Reading a minibinder interface on the UPF0102 protein EH223_20450

The starting design is an 87-residue minibinder that lays two helices against the N-terminal region of the bacterial UPF0102 protein EH223_20450. Every structure and binding outcome here is a computational prediction, not a measurement.

Target: MFMSTFSKRVTGEQGEAAAARFLHTAGYKILARNYCTRDGEIDIIARHEDTLVFVEVKSTRTNTFGDPHTWVDERKQRRLGCAAEKYLLDNAIENVDCRFDVITVDFSRRPPHIEHTQDAFWLEE

Starting binder: SLEETFDAVLEAYSLLYDTAQEIDALIEQIPDEASEAFIKFKKKATKYGEDQLAFAKNPPEEVDLAKAREDRREFLDELREIVAAAN

Predicted structure:
């Protein structure tokens, strides 16, 4: 399909933007978007009250979401952890509660459906 | 309200995606990829894809859905004219 590369990129960007606006409306403060490091990347970094929240965004047009734990495999979890550690180091952040969340954006529904799974996975520290 | 603005932006995203799917259906109706019609269509579709990505990266705080639907209709009509001229 001619438009498929654009559609995949746009779906990813639209999903991230929708997730960021969803979090803002829910009282989160967005600290960074598309935080990239040598060893991994994080879609959204936000703060909610006293918790630093690292967010992975998943978007779909086919409503094929499963268990959030199956959406972020062990390799991806490790890459997210590496990027989170670098964020903490680069910003001299200590003694803060951290959490890894998943936001799914289902564009197959009308209106599009957003689901926020807090504390979606745990990383060994 | 913020909730209404948020829903309007999400609906705009759905319209953009639907338009991309219609573009893919239309380009299939131009059989000669070397034709002037195909080249013109592809150029317009590529620009649309670039504009769609720009919108996704920096969506406006408010969206006029009626205008968005009108712009979509007009754009698709332009593409349909190119297809018609090629057949």
């Amino acid at each position: 399909m001619f438009m498929s590369t654009f559609s995949k990129r746009v779906t990813g960007e639209q999903g991230e933007a929708a997730a960021a606006r969803f979090l803002h409306t829910a009282g989160y403060k967005i600290l960074a978007r598309n935080y990239c490091t040598r060893d991994g990347e994080i879609d959204i970094i936000a703060r909610h009250e006293d918790t630093l929240v690292f967010v992975e965004v998943k978007s779909t047009r086919t409503n094929t979401f499963g268990d959030p734990h199956t959406w972020v495999d062990e390799r991806k979890q490790r890459r997210l952890g590496c990027a989170a550690e670098k964020y903490l180091l680069d910003n001299a952040i200590e003694n803060v509660d951290c959490r890894f969340d998943v936001i799914t954006v289902d564009f197959s529904r009308r209106p599009p459906h957003i689901e926020h799974t807090q504390d979606a996975f745990w990383l060994e520290e | 309200s913020l909730e209404e603005t948020f829903d309007a932006v999400l609906e705009a995203y759905s319209l953009l995606y639907d338009t991309a799917q219609e573009i893919d259906a239309l380009i299939e109706q131009i059989p000669d990829e070397a034709s002037e019609a195909f080249i013109k269509f592809k150029k317009k579709a590529t620009k649309y894809g670039e504009d769609q990505l720009a919108f996704a990266k920096n969506p406006p705080e408010e969206v006029d859905l009626a205008k968005a639907r009108e712009d979509r209709r007009e754009f698709l009509d332009e593409l349909r004219e190119i297809v018609a001229a090629a057949n």

On binder helix 1, F6 rests on target A18 and R21, Y13 on Q14, and Y17 on S7 and R61, while D24 hydrogen-bonds to the backbone of target F2 and M3. Helix 2 covers target F2, F6, R9, V10 and E13. Each round makes substitutions in the template, meaning the best design so far.

With Q52K, affinity will probably fall. Binder Q52 lies against target V10, and the lysine variant has no reliable pose. A positive charge may sit badly by this hydrophobic spot, near target R9.

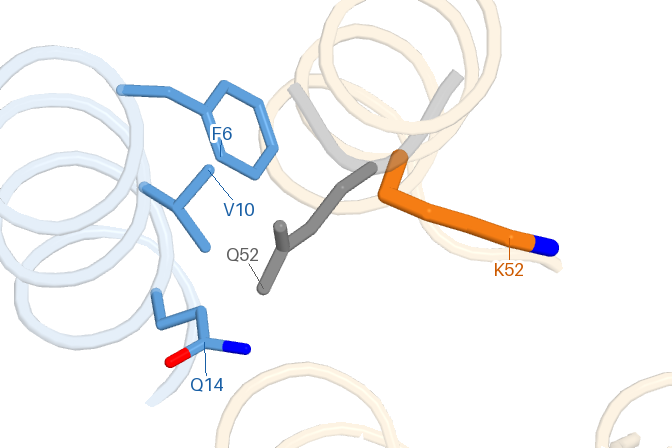
Q52K near target F6, V10 and Q14, with the old side chain gray, the new one orange and target residues blue. In every panel, a dashed line is a polar contact in that particular model; some don't hold up in repeat predictions, and the text doesn't count them.

For D24W/T46W/G49K, the prediction is a decline from the template. Tryptophan cannot copy D24's backbone hydrogen bonds, and binder T46 and G49, which only graze the target's N-terminus, gain considerable bulk. The complex becomes uncertain, with no single culprit identifiable.

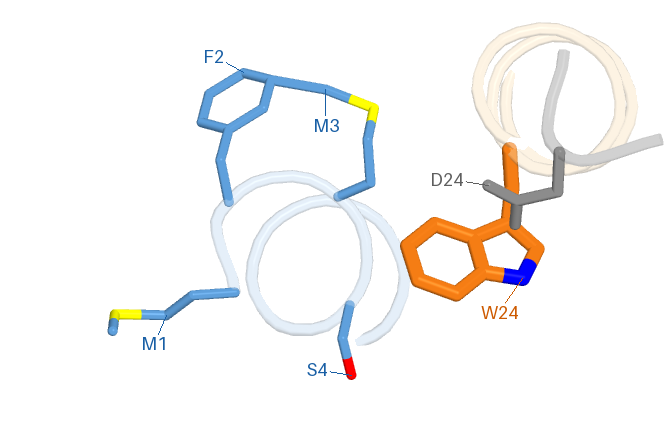
D24W beside target M1, F2, M3 and S4.

Y13N/E50W/K57N comes out as a large predicted regression. It removes the ring lying on target Q14, puts bulk against target F6, and shortens the side chain reaching E13. No convincing pose remains to separate these effects.

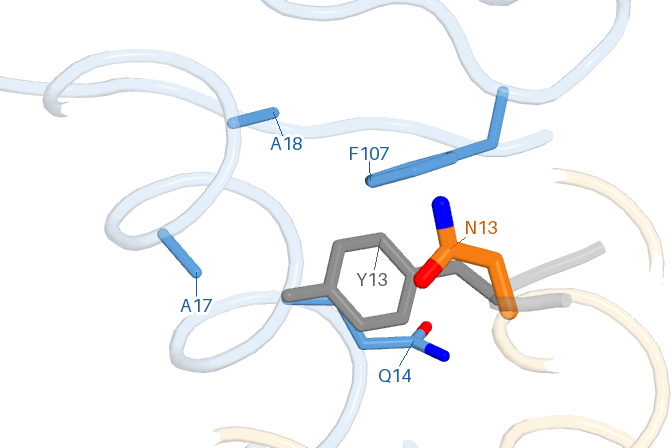
Y13N with target Q14, A17, A18 and F107.

As for L15T/D24M/E50F, the binder is expected to hold far more loosely, and its placement is unresolved. Binder L15 has no steady contact, but methionine gives up D24's hydrogen bonds, and position 50 again offers a ring to target F6.

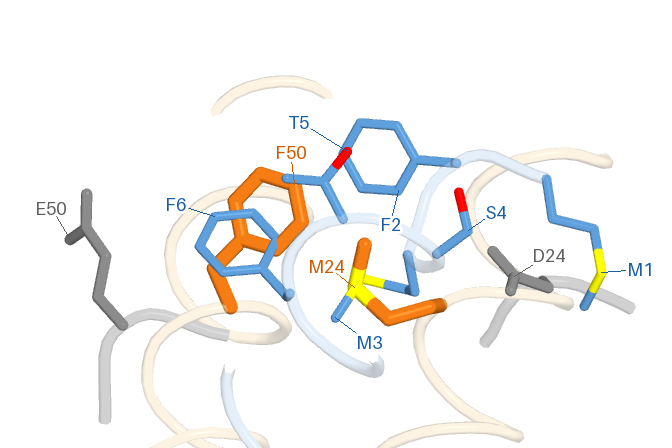
D24M and E50F, laid onto the earlier pose, with target M1 through F6.

With Y13F/Y17W/E50N, affinity will probably rise. Binder F13 keeps target Q14, hydrogen-bonds to it through the backbone, and adds A17 and F107. The larger W17 keeps S7 and R61, reaches T11 and F107, and hydrogen-bonds to Q14. N50 only brushes target F6, and binder K57 no longer sits close to the like-charged R9. The broader aromatic coverage may help, though credit is shared. This becomes the template.

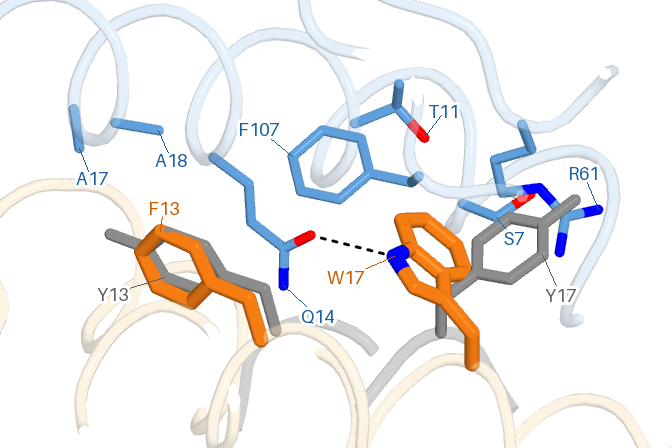
Y17W and Y13F among target S7, T11, Q14, A17, A18, R61 and F107.

The forecast for F6L/F13N/L53M is a step down. In the template, binder F6 nestles among target A18, R21, F22 and I114, F13 covers Q14, A17 and F107, and L53 spans F6, R9, V10 and E13. Losing both rings plausibly costs buried surface, but the variant gives no dependable pose.

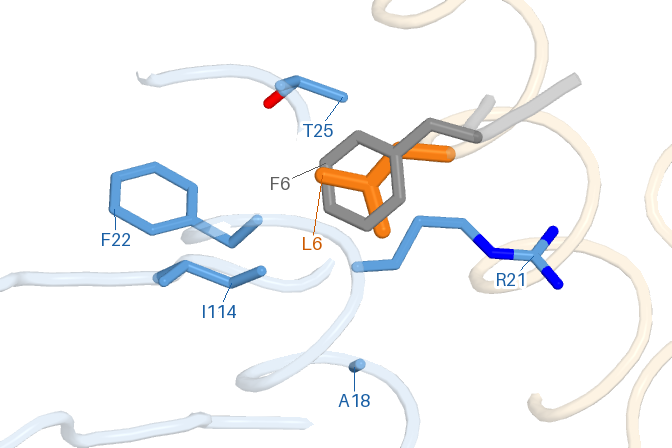
F6L with target A18, R21, F22, T25 and I114.

L10A/F38R/A56E is modelled as a major setback, without a settled complex. Alanine shortens the side chain touching target P112, and glutamate brings negative charge against target E13. Binder F38 has no steady target contact, so arginine there might instead disturb the binder's own packing.

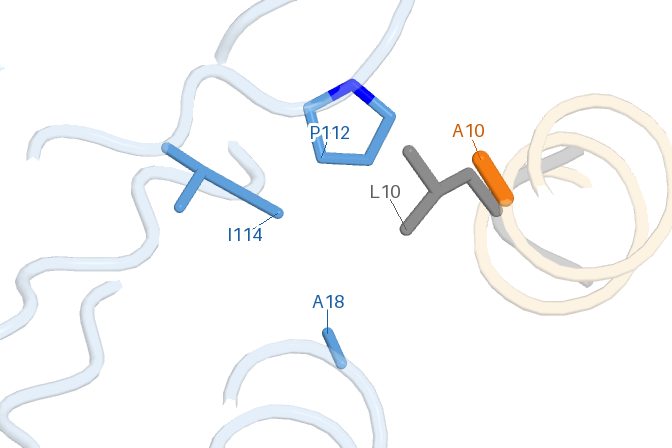
L10A, laid onto the earlier pose, with target A18, P112 and I114.

Turning to S14Y/L15M/K57L, binding is predicted to loosen. Binder S14 touches target R110, L15 grazes it, and K57 lies against E13. Tyrosine may crowd that loop, and leucine removes a charge complementary to E13, but there is no trustworthy pose to check.

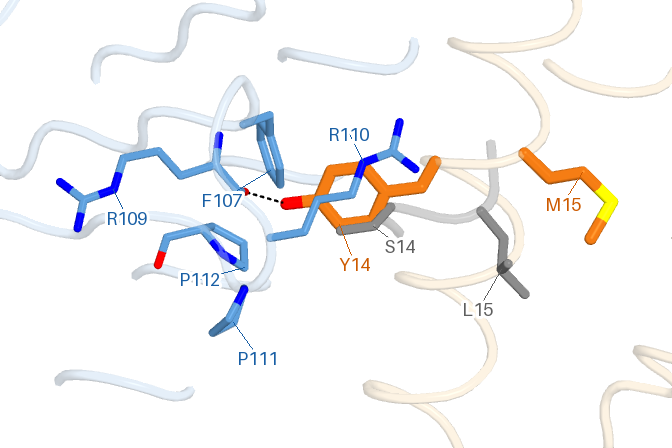
S14Y and L15M near target F107, R109, R110, P111 and P112.

With W17Y alone, affinity will probably rise sharply. The restored tyrosine keeps target S7 and R61 but gives up T11, Q14 and F107, and the pose shifts. Binder D7 now forms a salt bridge with R21 and L10 settles on Q14 and A17, while binder F6 leaves A18 and L53 leaves V10. The smaller ring seems to allow better seating overall, so a residue's own contacts can mislead. This is the new template.

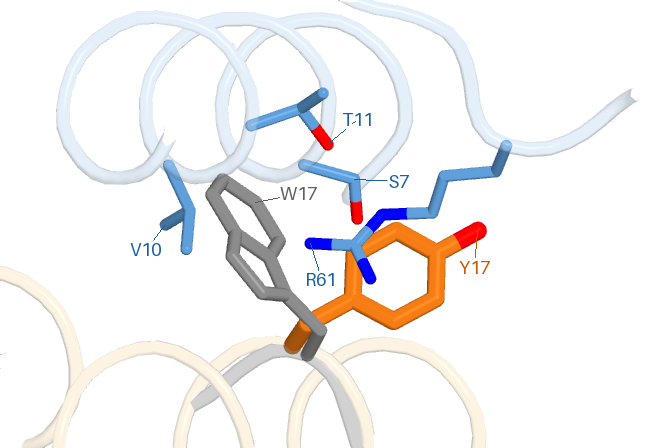
W17Y, with the old binder laid onto the new pose, beside target S7, V10, T11 and R61.

For L16I/D24E/K42F, the prediction is a steep decline with no clear docking. Binder L16 lies on target F6 and V10, and K42 on F2. Isoleucine branches closer to the backbone, phenylalanine adds rigid bulk, and glutamate keeps D24's charge but may overshoot its hydrogen-bond partners.

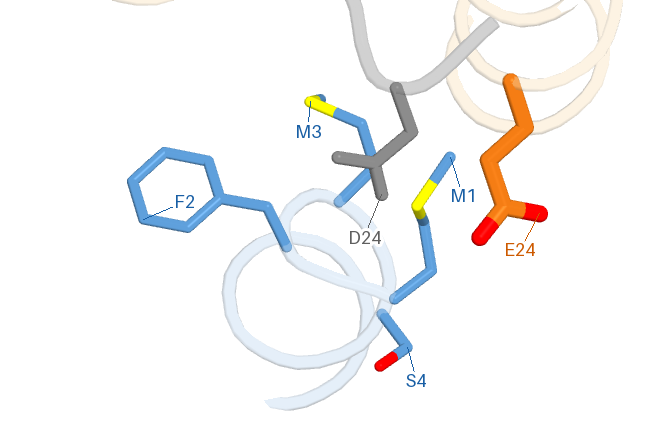
D24E beside target M1, F2, M3 and S4.

L10F/A45K/K57R registers as a large computed loss. Binder L10 fits against target Q14, A17 and A18, A45 against F2, and K57 now forms a salt bridge with E13. All grow larger, so crowding is plausible, although the variant cannot be placed reliably.

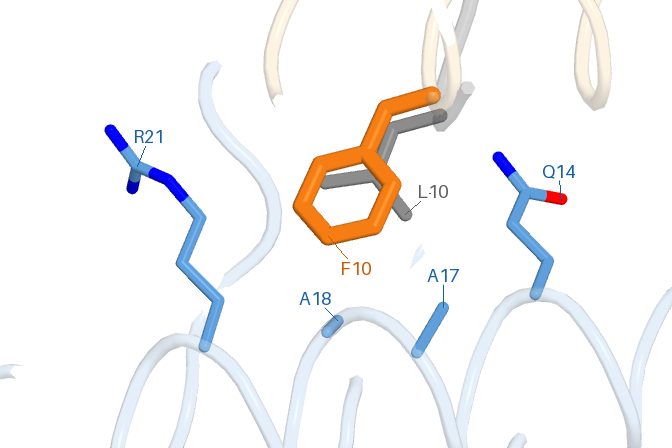
L10F, laid onto the earlier pose, with target Q14, A17, A18 and R21.

As for I27F/A34S/T46S, expect a much looser hold. Binder F27 still touches target F2, S34 stays out of contact, and S46 only skims the surface. The pose shifts, however: binder F6 gains target A18, F22 and I114, while the L2–H24, D7–R21 and L10–Q14 pairs (binder first) disappear. That partly undoes the seating seen with W17Y, which may explain the loss.

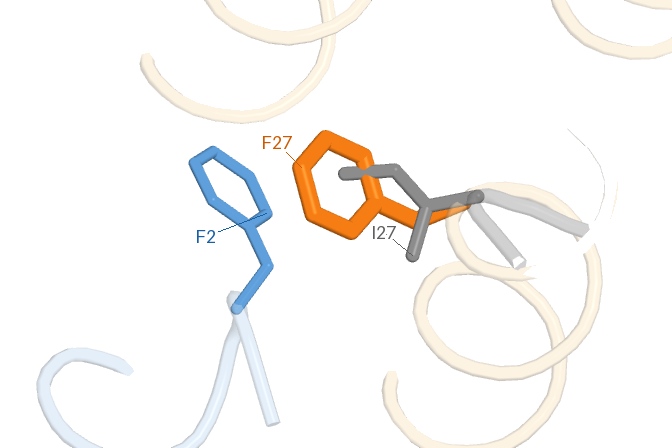
I27F, with the old binder laid onto the new pose, beside target F2.

With E3M/E28V, affinity will probably increase. Binder E3 hardly reaches target R21, whereas methionine lies along R21 and H24, where a flexible nonpolar chain can cover the arginine's stem and the histidine's ring. Position 28 has no steady contact either way, making binder M3 the likelier contributor, though it is not isolated. Both join the template.

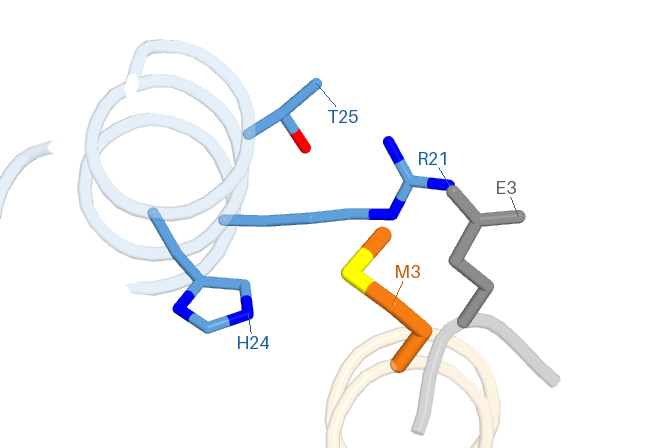
E3M with target R21, H24 and T25.

The forecast for F13Y/K40E/N50D is a sharp drop. Binder F13 covers target E13, Q14 and A17, N50 grazes F6 and R9, and K40 makes no steady contact. The variant has no credible pose, and the old contacts do not explain why.

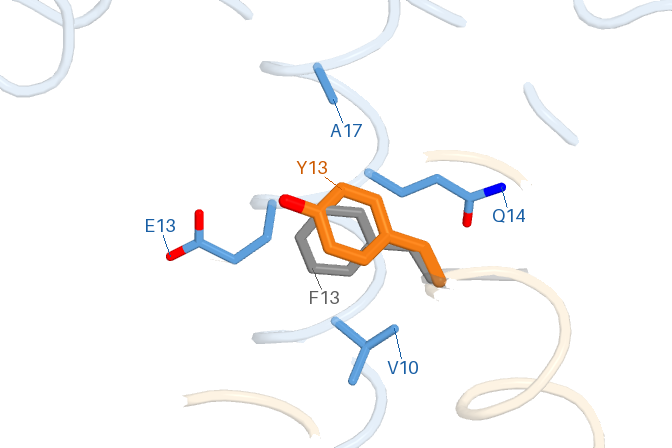
F13Y, laid onto the earlier pose, with target V10, E13, Q14 and A17.

F13Y/N50D/P59H comes out as a predicted improvement and becomes the template. Binder Y13 adds target V10 to the phenylalanine's partners, D50 forms a salt bridge with R9, and L53 gains R9 and V10. H59, in a binder loop, has no steady contact. Since the previous round shares F13Y/N50D, the difference lies with K40E, P59H or both, for reasons the contacts do not reveal.

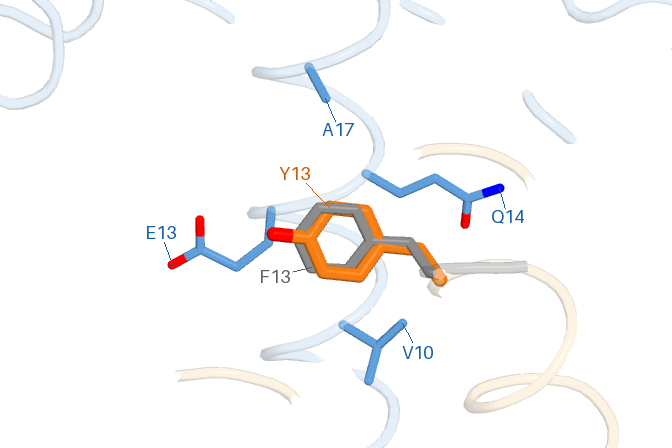
F13Y with target V10, E13, Q14 and A17.

Regarding T46V, the binder should hold about as well as the template, by prediction. Replacing the hydroxyl with a methyl turns a glancing touch on target F2 into packing, apparently too little to matter. Threonine stays.

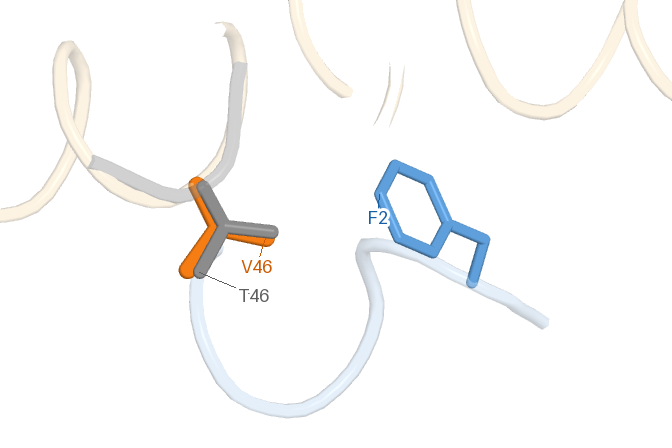
T46V beside target F2.

With L16I/I23H/A45L, affinity will probably fall a long way. Binder L16 rests on target F6 and V10, I23 on F2 and M3, and A45 on F2. Altered branching, polarity and bulk could each spoil this hydrophobic fit, and no firm pose emerges.

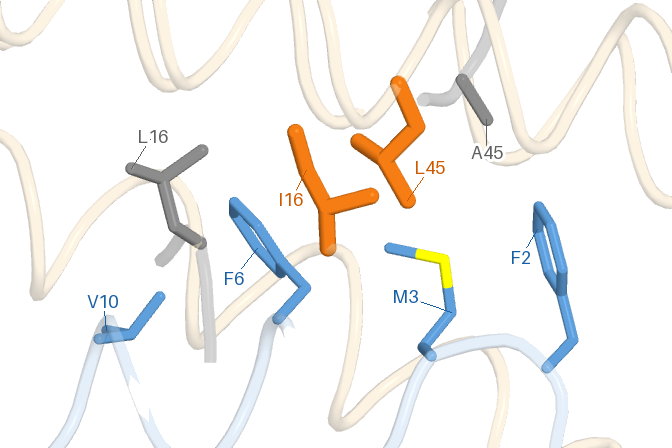
L16I and A45L, laid onto the earlier pose, with target F2, M3, F6 and V10.

The best design overall is the template made by F13Y/N50D/P59H. It differs from the start by E3M/E28V/E50D/P59H, with both tyrosines restored, and is predicted to bind far better, through a confidently modelled interface.

Final binder: SLMETFDAVLEAYSLLYDTAQEIDALIVQIPDEASEAFIKFKKKATKYGDDQLAFAKNHPEEVDLAKAREDRREFLDELREIVAAAN

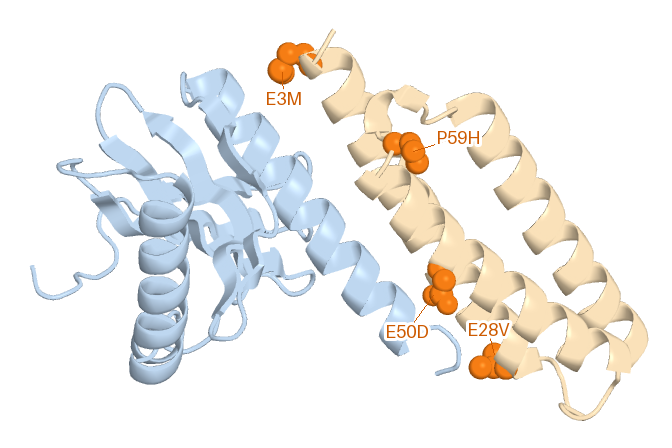
The whole final complex, with the target pale blue, the binder pale orange and side chains that differ from the start as orange spheres.

The predictions favor a binder that follows the target's N-terminal helix with nonpolar side chains. Binder L16, A20, I23, I27, A45 and L53 cover the patch formed by target F2, M3, F6 and V10, with D24 hydrogen-bonding to the backbone nearby. Further along, they favor an aromatic ring at binder 13, leucine at 10 against target Q14, A17 and A18, and binder M3 and F6 against R21 and H24. At binder 17, tyrosine is preferred to tryptophan. Complementary charges complete the modelled interface: binder D7 with target R21, D50 with R9, and K57 with E13.

They disfavor lysine at binder 52 and, more tentatively because those substitutions come in groups, any replacement of D24, asparagine at 13, large rings at 50, extra bulk at 45, and changes that pull D7 and L10 out of their seating.